Interviewer: The target is a DUF4375 domain-containing protein from Paenibacillus: MLTKIKEEELMYDNIAWICIMPFILKIQGKSMETKFDLYWKLNDGQRGLYMFYSYHNHTKSIFEFFWFAFYFMSEVRSWIGLKNGMSFFNEPEIINIYEELETLIESKYKSVDGTWLKASPSDIEKDKELFVSVNKLYIRYNTQVPHTIKEMNSYIRNHKEEFIEFE

The starting minibinder is: MYNYDLEEMVKEARKIVEETGDDREELRRRLRDLFKASGISRAAQKFIFDYLDLSDEDFEEVRRELN

Computed backbone of the complex, before any changes:
Amino acid sequence: MLTKIKEEELMYDNIAWICIMPFILKIQGKSMETKFDLYWKLNDGQRGLYMFYSYHNHTKSIFEFFWFAFYFMSEVRSWIGLKNGMSFFNEPEIINIYEELETLIESKYKSVDGTWLKASPSDIEKDKELFVSVNKLYIRYNTQVPHTIKEMNSYIRNHKEEFIEFE
Amino acid sequence: MYNYDLEEMVKEARKIVEETGDDREELRRRLRDLFKASGISRAAQKFIFDYLDLSDEDFEEVRRELN
Repeated sequence: MLTKIKEEELMYDNIAWICIMPFILKIQGKSMETKFDLYWKLNDGQRGLYMFYSYHNHTKSIFEFFWFAFYFMSEVRSWIGLKNGMSFFNEPEIINIYEELETLIESKYKSVDGTWLKASPSDIEKDKELFVSVNKLYIRYNTQVPHTIKEMNSYIRNHKEEFIEFE
Repeated sequence: MYNYDLEEMVKEARKIVEETGDDREELRRRLRDLFKASGISRAAQKFIFDYLDLSDEDFEEVRRELN
């Protein structure tokens, strides 16, 4: 399954999003089973794009950055997919950010028996130490993401047959 | 990427909570209408509920008629 694009789109700064957007939008609002079935039809590079943008699209604010990380870890249980995807693209710095965020969230919200406590987006308004820790990671994340996107774009341009089909 | 601004949605939901007071049926109805009108995902709906400290019972009841 490849994304059809115009030749001019290959050099757009958002080519990585263009390549994965049709798949993300196709399953928007669908069951977890339907999302899983689509995901496993994707190749490794497409899976990396899918995981990256599925989370990244929920990072417009520090509240979203924090709570959706908790949500991906605790409810959807797909946080590992982010790390695997960035490993495919050889992006170790964002993997380090994902791992530090995971350690932070687990330390506060995962009980020793493995059950998850409830997290609220508002918890970082009420807990100054949590806010400081999350904000430090959020700043690093926002600094790193443009580089990660550029590297994914470069990979796509050098491996077009894995992602795109020209109209 | 998404057709909605989640911070703005939180503001709208907070206003509904304030306006409905103790009327849980009206709260659920207005939140359901808000979610239908915006087309936001289940995850975004859960974000809003948890941000506003609304009960999981009310969340599941609102979800029941969205599906």

Designer: All structures and outcomes here are computed predictions, and real binding may differ.

Interviewer: What comes of changing phenylalanine 47 to tyrosine and aspartate 50 to glutamate, in the binder's third helix?

Designer: The mutant ranks better and becomes the template. Tyr47 keeps the old ring's contacts with the target's Phe63, Glu64, Trp67, Phe68 and Pro121. Glu50 retains a salt bridge to target Lys118 and also reaches Trp67. Either substitution could be responsible.

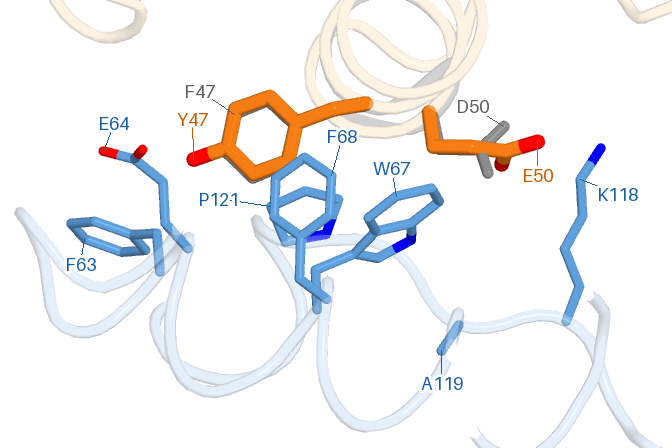
Phenylalanine 47 to tyrosine and aspartate 50 to glutamate near target Trp67 and Lys118, with old side chains gray, new ones orange and target residues blue. In every panel, a dashed line is a polar contact in that particular model; only those that persist from model to model count as bonds in the text.

Interviewer: And tyrosine 2 to alanine, in the opening loop, with alanine 43 to isoleucine, in helix three?

Designer: That ranks worse. Ile43 adds contact with target Phe68, but Ala2 gives up packing against the target's Gln28, Asn57 and His58, and a hydrogen bond to His58. The losses probably outweigh the gain.

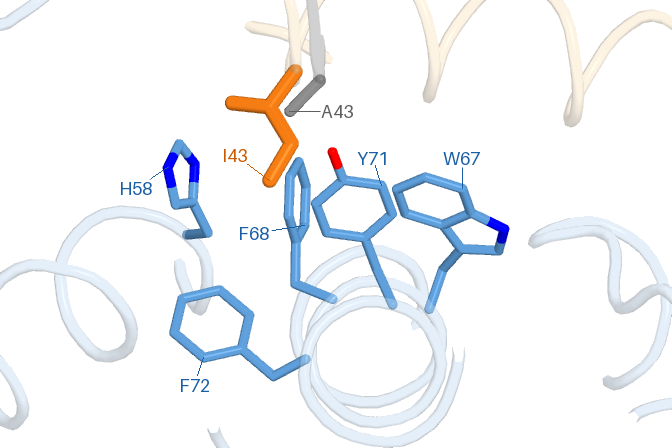
Alanine 43 to isoleucine beside target Phe68 and Tyr71.

Interviewer: What about leucine 6 to aspartate, in helix one, and tyrosine 51 to leucine, in helix three?

Designer: Far worse. Asp6 hydrogen-bonds to target His58 but brings negative charge close to Glu64. Leu51 keeps target Pro121 while losing Ser122 and the hydrogen bond to Glu125. Both changes could hurt.

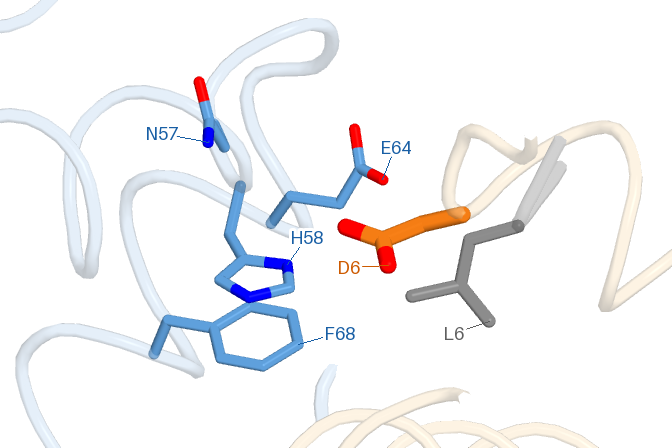
Leucine 6 to aspartate near target His58, Glu64 and Phe68.

Interviewer: Tyrosine 51 to alanine, with aspartate 56 to tryptophan in helix four?

Designer: This mutant also ranks far worse. Ala51 only grazes target Pro121, and Trp56 forfeits a salt bridge to target Lys118 without finding another partner.

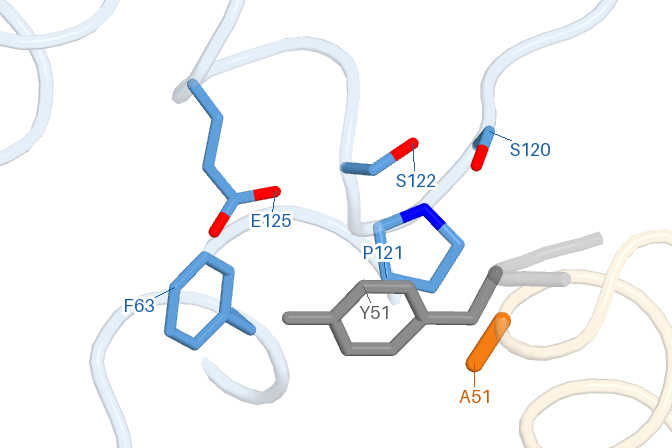
Tyrosine 51 to alanine near target Pro121, Ser122 and Glu125.

Interviewer: How about glutamate 7 to serine, in helix one, and serine 41 to tyrosine, in the loop before helix three?

Designer: It ranks better, so the template takes both. Ser41 had no lasting contact, whereas Tyr41 lies against target Gln28 and hydrogen-bonds to His58. Ser7 loses contact with target Ser61 but removes a negative charge near Glu64. Added packing and reduced repulsion may both help.

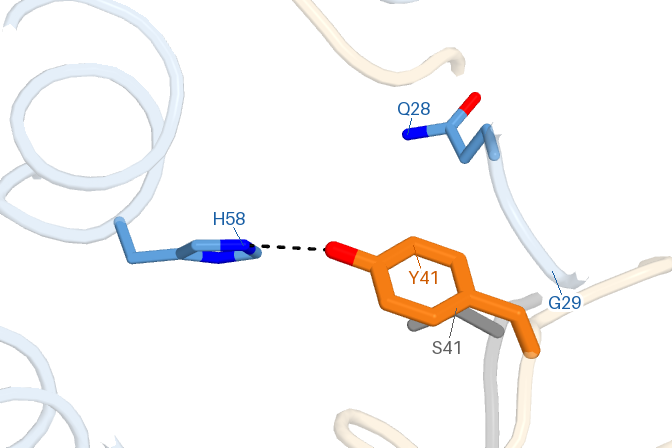
Serine 41 to tyrosine by target Gln28, Gly29 and His58.

Interviewer: Then tyrosine 41 to asparagine and aspartate 56 to glutamine?

Designer: The pair ranks worse. The shorter Asn41 loses target Gln28 and only brushes His58, while neutral Gln56 cannot form the salt bridge to target Lys118.

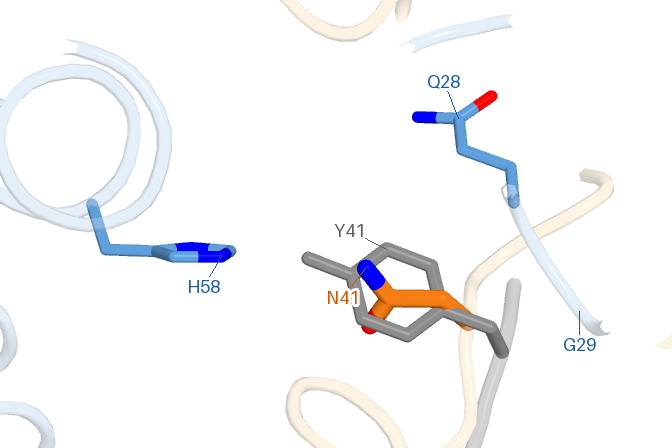
Tyrosine 41 to asparagine near target Gln28 and His58.

Interviewer: Leucine 6 to valine, plus alanine 44 to serine in helix three?

Designer: The ranking is essentially unchanged, and the template stays. Val6 still meets target Glu64 but no longer Phe68, so that contact seems dispensable. Ser44, like the alanine, hardly reaches the target.

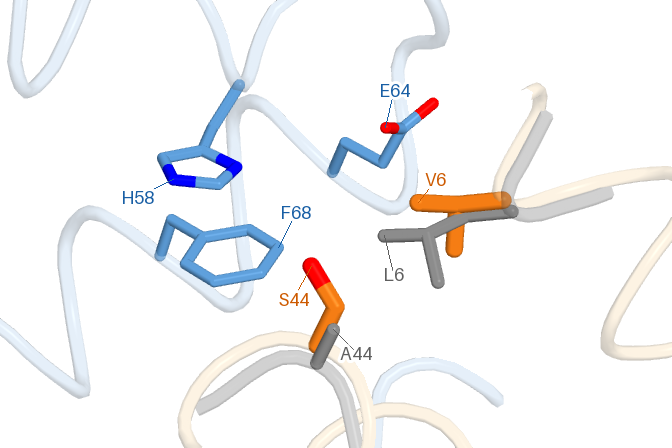
Leucine 6 to valine and alanine 44 to serine near target Glu64 and Phe68.

Interviewer: What happens with lysine 46 to asparagine and tyrosine 47 to methionine, both in helix three?

Designer: They rank far worse. Asn46 stays against target Trp67 but loses a salt bridge to Glu75. Met47 keeps most of the ring's partners, though not target Phe63. A flexible chain may suit this aromatic patch less well than a flat ring.

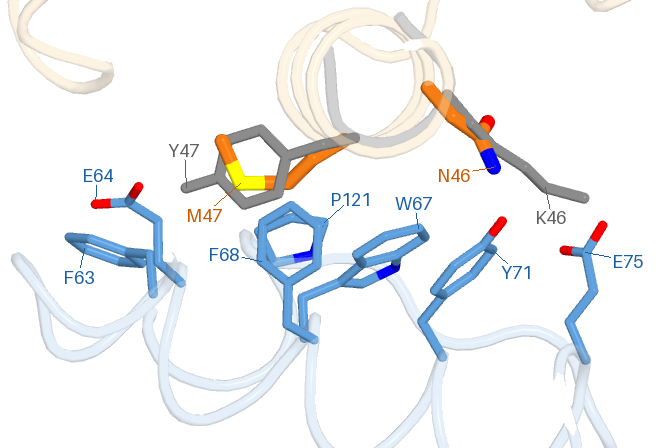
Lysine 46 to asparagine and tyrosine 47 to methionine near target Phe63, Trp67 and Glu75.

Interviewer: And tyrosine 41 to leucine with tyrosine 47 to lysine?

Designer: Far worse, and the binder has no reliable predicted placement, so its contacts are unknown. Two interface rings are gone, and burying Lys47's charge among the target's aromatics would plausibly be costly.

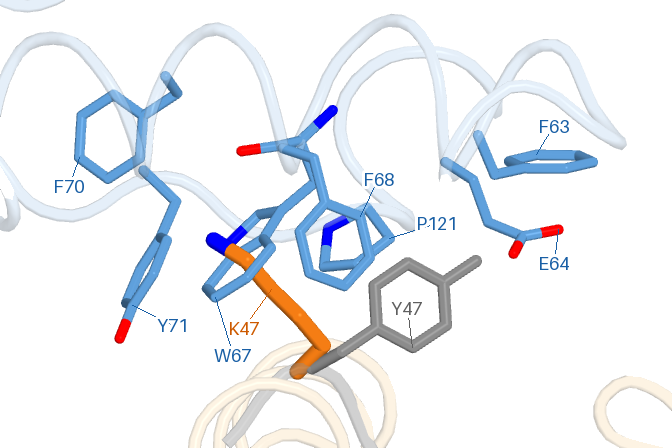
Tyrosine 47 to lysine, overlaid on the template's pose, near target Trp67 and Phe68.

Interviewer: Methionine 9 to isoleucine, in helix one, and glutamate 50 to aspartate?

Designer: This one ranks better and is the new template. Neither residue at position 9 has a stable target contact. Asp50, the starting residue, loses target Trp67 but keeps the Lys118 salt bridge and a backbone hydrogen bond to Ser120. The contacts don't explain the gain.

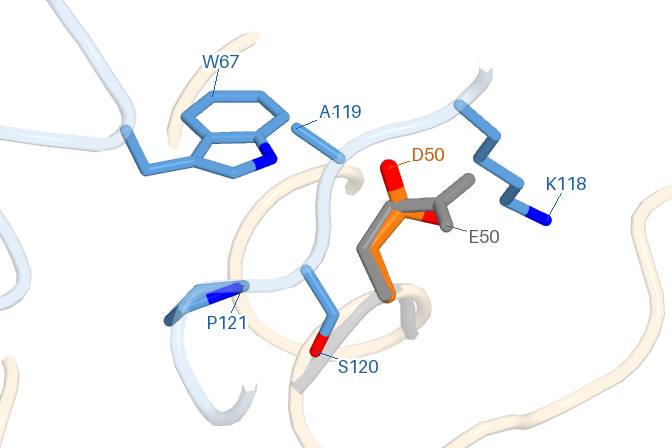
Glutamate 50 to aspartate beside target Lys118 and Ser120.

Interviewer: What of aspartate 5 to glutamate, in the opening loop, with leucine 6 to alanine?

Designer: The result ranks far worse. Glu5 loses aspartate's salt bridge to target Lys60 despite having the same charge. Ala6 loses target Phe68, and binder Tyr2 slips off target His58. Valine also lost Phe68 without a penalty, so that alone is an unlikely explanation.

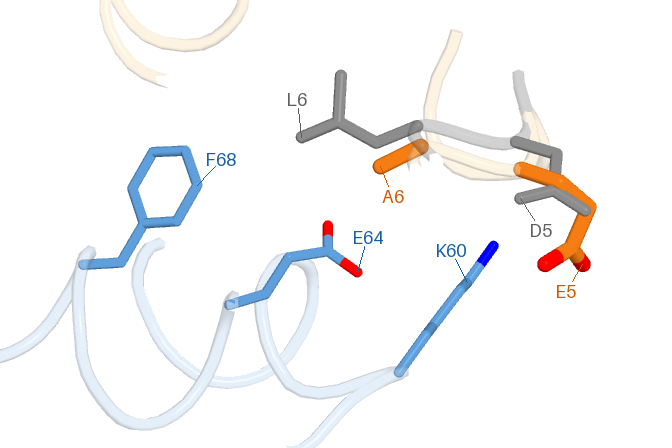
Aspartate 5 to glutamate and leucine 6 to alanine near target Lys60, Glu64 and Phe68.

Interviewer: Aspartate 5 to glutamine and tyrosine 41 to threonine?

Designer: Worse. Uncharged Gln5 drops the salt bridge to target Lys60. In this template Tyr41 rests on the target's Gln28 and Gly29, and the smaller threonine reaches only Gln28.

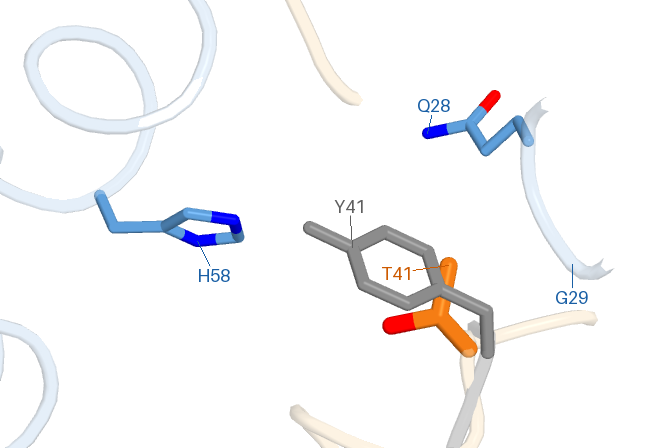
Tyrosine 41 to threonine near target Gln28 and Gly29.

Interviewer: Suppose we change tyrosine 47 to asparagine and aspartate 50 to asparagine?

Designer: That mutant ranks far worse, with no dependable binding position. A small polar residue probably cannot cover the target's aromatic patch, and Asn50 lacks the charge that paired with target Lys118.

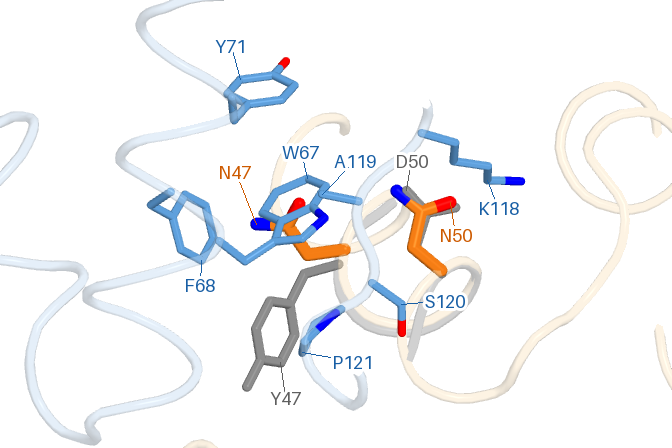
Tyrosine 47 to asparagine and aspartate 50 to asparagine, overlaid on the template's pose, near target Trp67 and Lys118.

Interviewer: Lysine 46 to glutamate, alongside aspartate 56 to glutamate?

Designer: Together they rank far worse. Glu46 keeps target Trp67 and pairs with Lys118, but sits near the like-charged Glu75. Binder Arg42 loses its salt bridge to that glutamate, and Glu56 fails to keep the one to target Lys118.

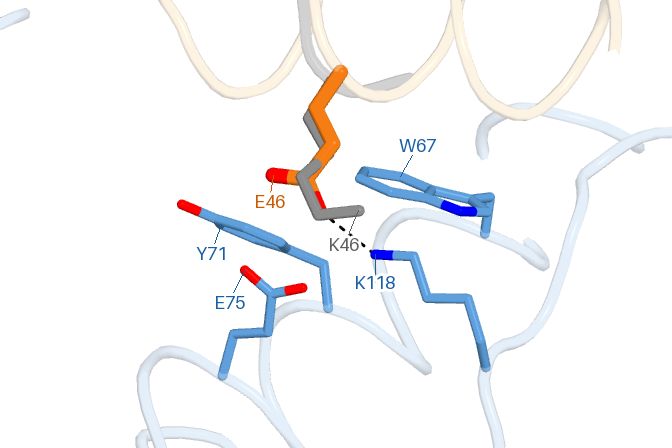
Lysine 46 to glutamate near target Trp67, Glu75 and Lys118.

Interviewer: And lysine 46 to glutamate with alanine 44 to glycine?

Designer: Again far worse. Gly44, like alanine, only skims target Phe68, though it may loosen the helix. Glu46 once more approaches target Glu75, and binder Arg42 loses its bridge. The repeated pattern points toward the charge reversal, without isolating it.

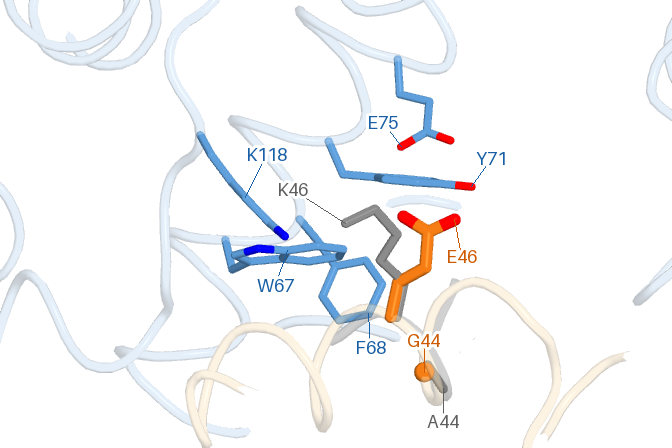
Lysine 46 to glutamate and alanine 44 to glycine near target Phe68 and Glu75.

Interviewer: How do arginine 42 to valine, in helix three, and tyrosine 47 to leucine fare?

Designer: They rank far worse, and the predicted placement is uncertain. Valine cannot supply Arg42's hydrogen bond to target Tyr71 or salt bridge to Glu75. Leu47 is hydrophobic, but may be a poor stand-in for a ring.

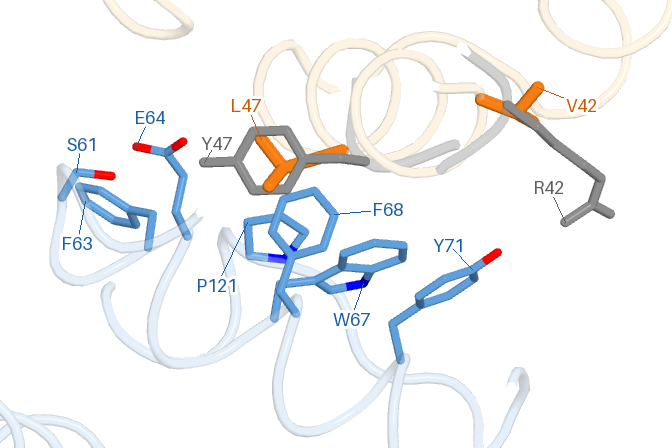
Arginine 42 to valine and tyrosine 47 to leucine near target Trp67, Phe68 and Tyr71.

Interviewer: Tyrosine 41 to serine and arginine 42 to serine?

Designer: The ranking is worse. Neither short serine holds on to the target, so the packing on its Gln28 and Gly29 disappears along with the polar links to Tyr71 and Glu75.

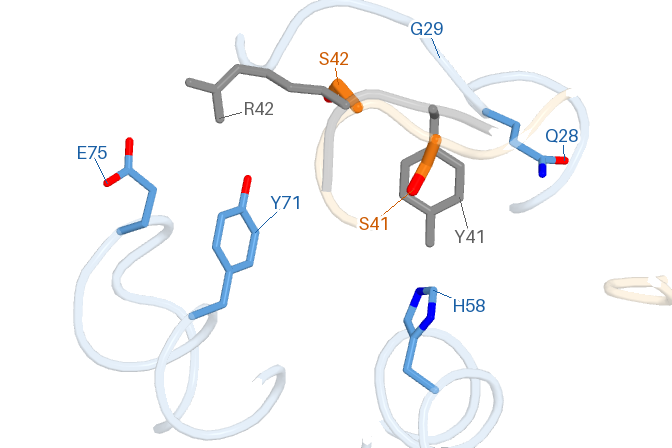
Tyrosine 41 to serine and arginine 42 to serine near target Gln28, Tyr71 and Glu75.

Interviewer: What about tyrosine 41 to serine with tyrosine 47 to phenylalanine?

Designer: This ranks worse too. Phe47 keeps all of tyrosine's partners, while Ser41 loses the target's Gln28 and Gly29. That implicates position 41, although the missing hydroxyl at 47 could contribute.

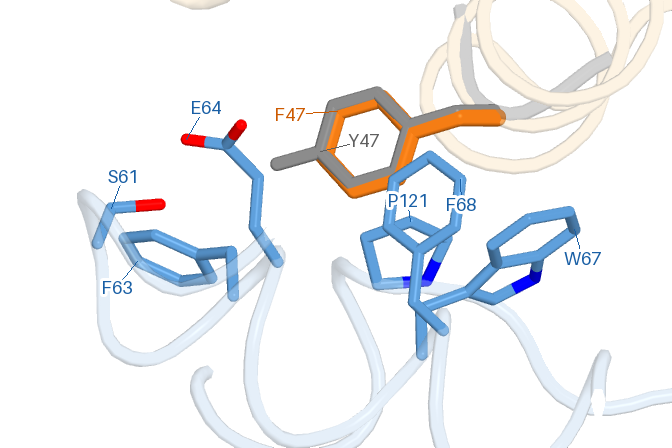
Tyrosine 47 to phenylalanine among target Phe63, Trp67, Phe68 and Pro121.

Interviewer: And tyrosine 47 to arginine with aspartate 56 to glutamate?

Designer: It ranks far worse, without a trustworthy pose. Arginine would bring charge to a largely hydrophobic patch, and Glu56 has already failed once to keep the bridge to target Lys118.

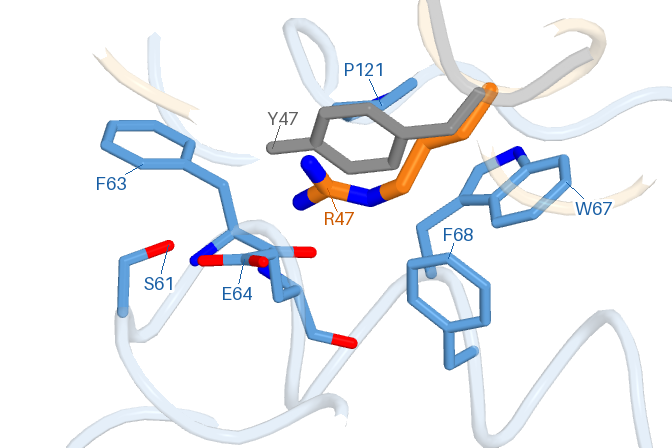
Tyrosine 47 to arginine, overlaid on the template's pose, near target Phe63, Trp67 and Phe68.

Interviewer: Which design comes out best overall?

Designer: The template carrying glutamate 7 to serine, methionine 9 to isoleucine, serine 41 to tyrosine and phenylalanine 47 to tyrosine. It ranks far better than the start, with a confidently predicted interface: MYNYDLSEIVKEARKIVEETGDDREELRRRLRDLFKASGIYRAAQKYIFDYLDLSDEDFEEVRRELN

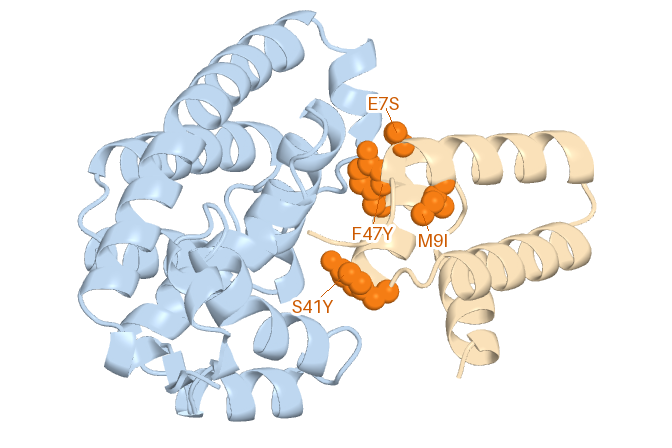
The final complex, with the target pale blue, the binder pale orange and side chains that differ from the start as orange spheres.

Interviewer: So what does this target want from a binder?

Designer: The substitutions came in pairs, so individual roles are inferred. The predictions favor an aromatic ring at binder position 47, against the target's Phe63, Trp67, Phe68 and Pro121. Around it they favor tyrosines at 2, by target Asn57 and His58, at 41, by Gln28 and Gly29, and at 51, by Pro121 and Glu125. Binder position 6 accepts leucine or valine.

They also favor complementary charges: binder Arg42 and Lys46 toward target Glu75, Asp5 toward Lys60, and Asp50 and Asp56 toward Lys118. Glutamate also forms the bridge at 50, but not at 5 or 56. They disfavor nonaromatic residues at 47, smaller replacements for the other interface tyrosines, and acidic side chains near the target's Glu64 or Glu75.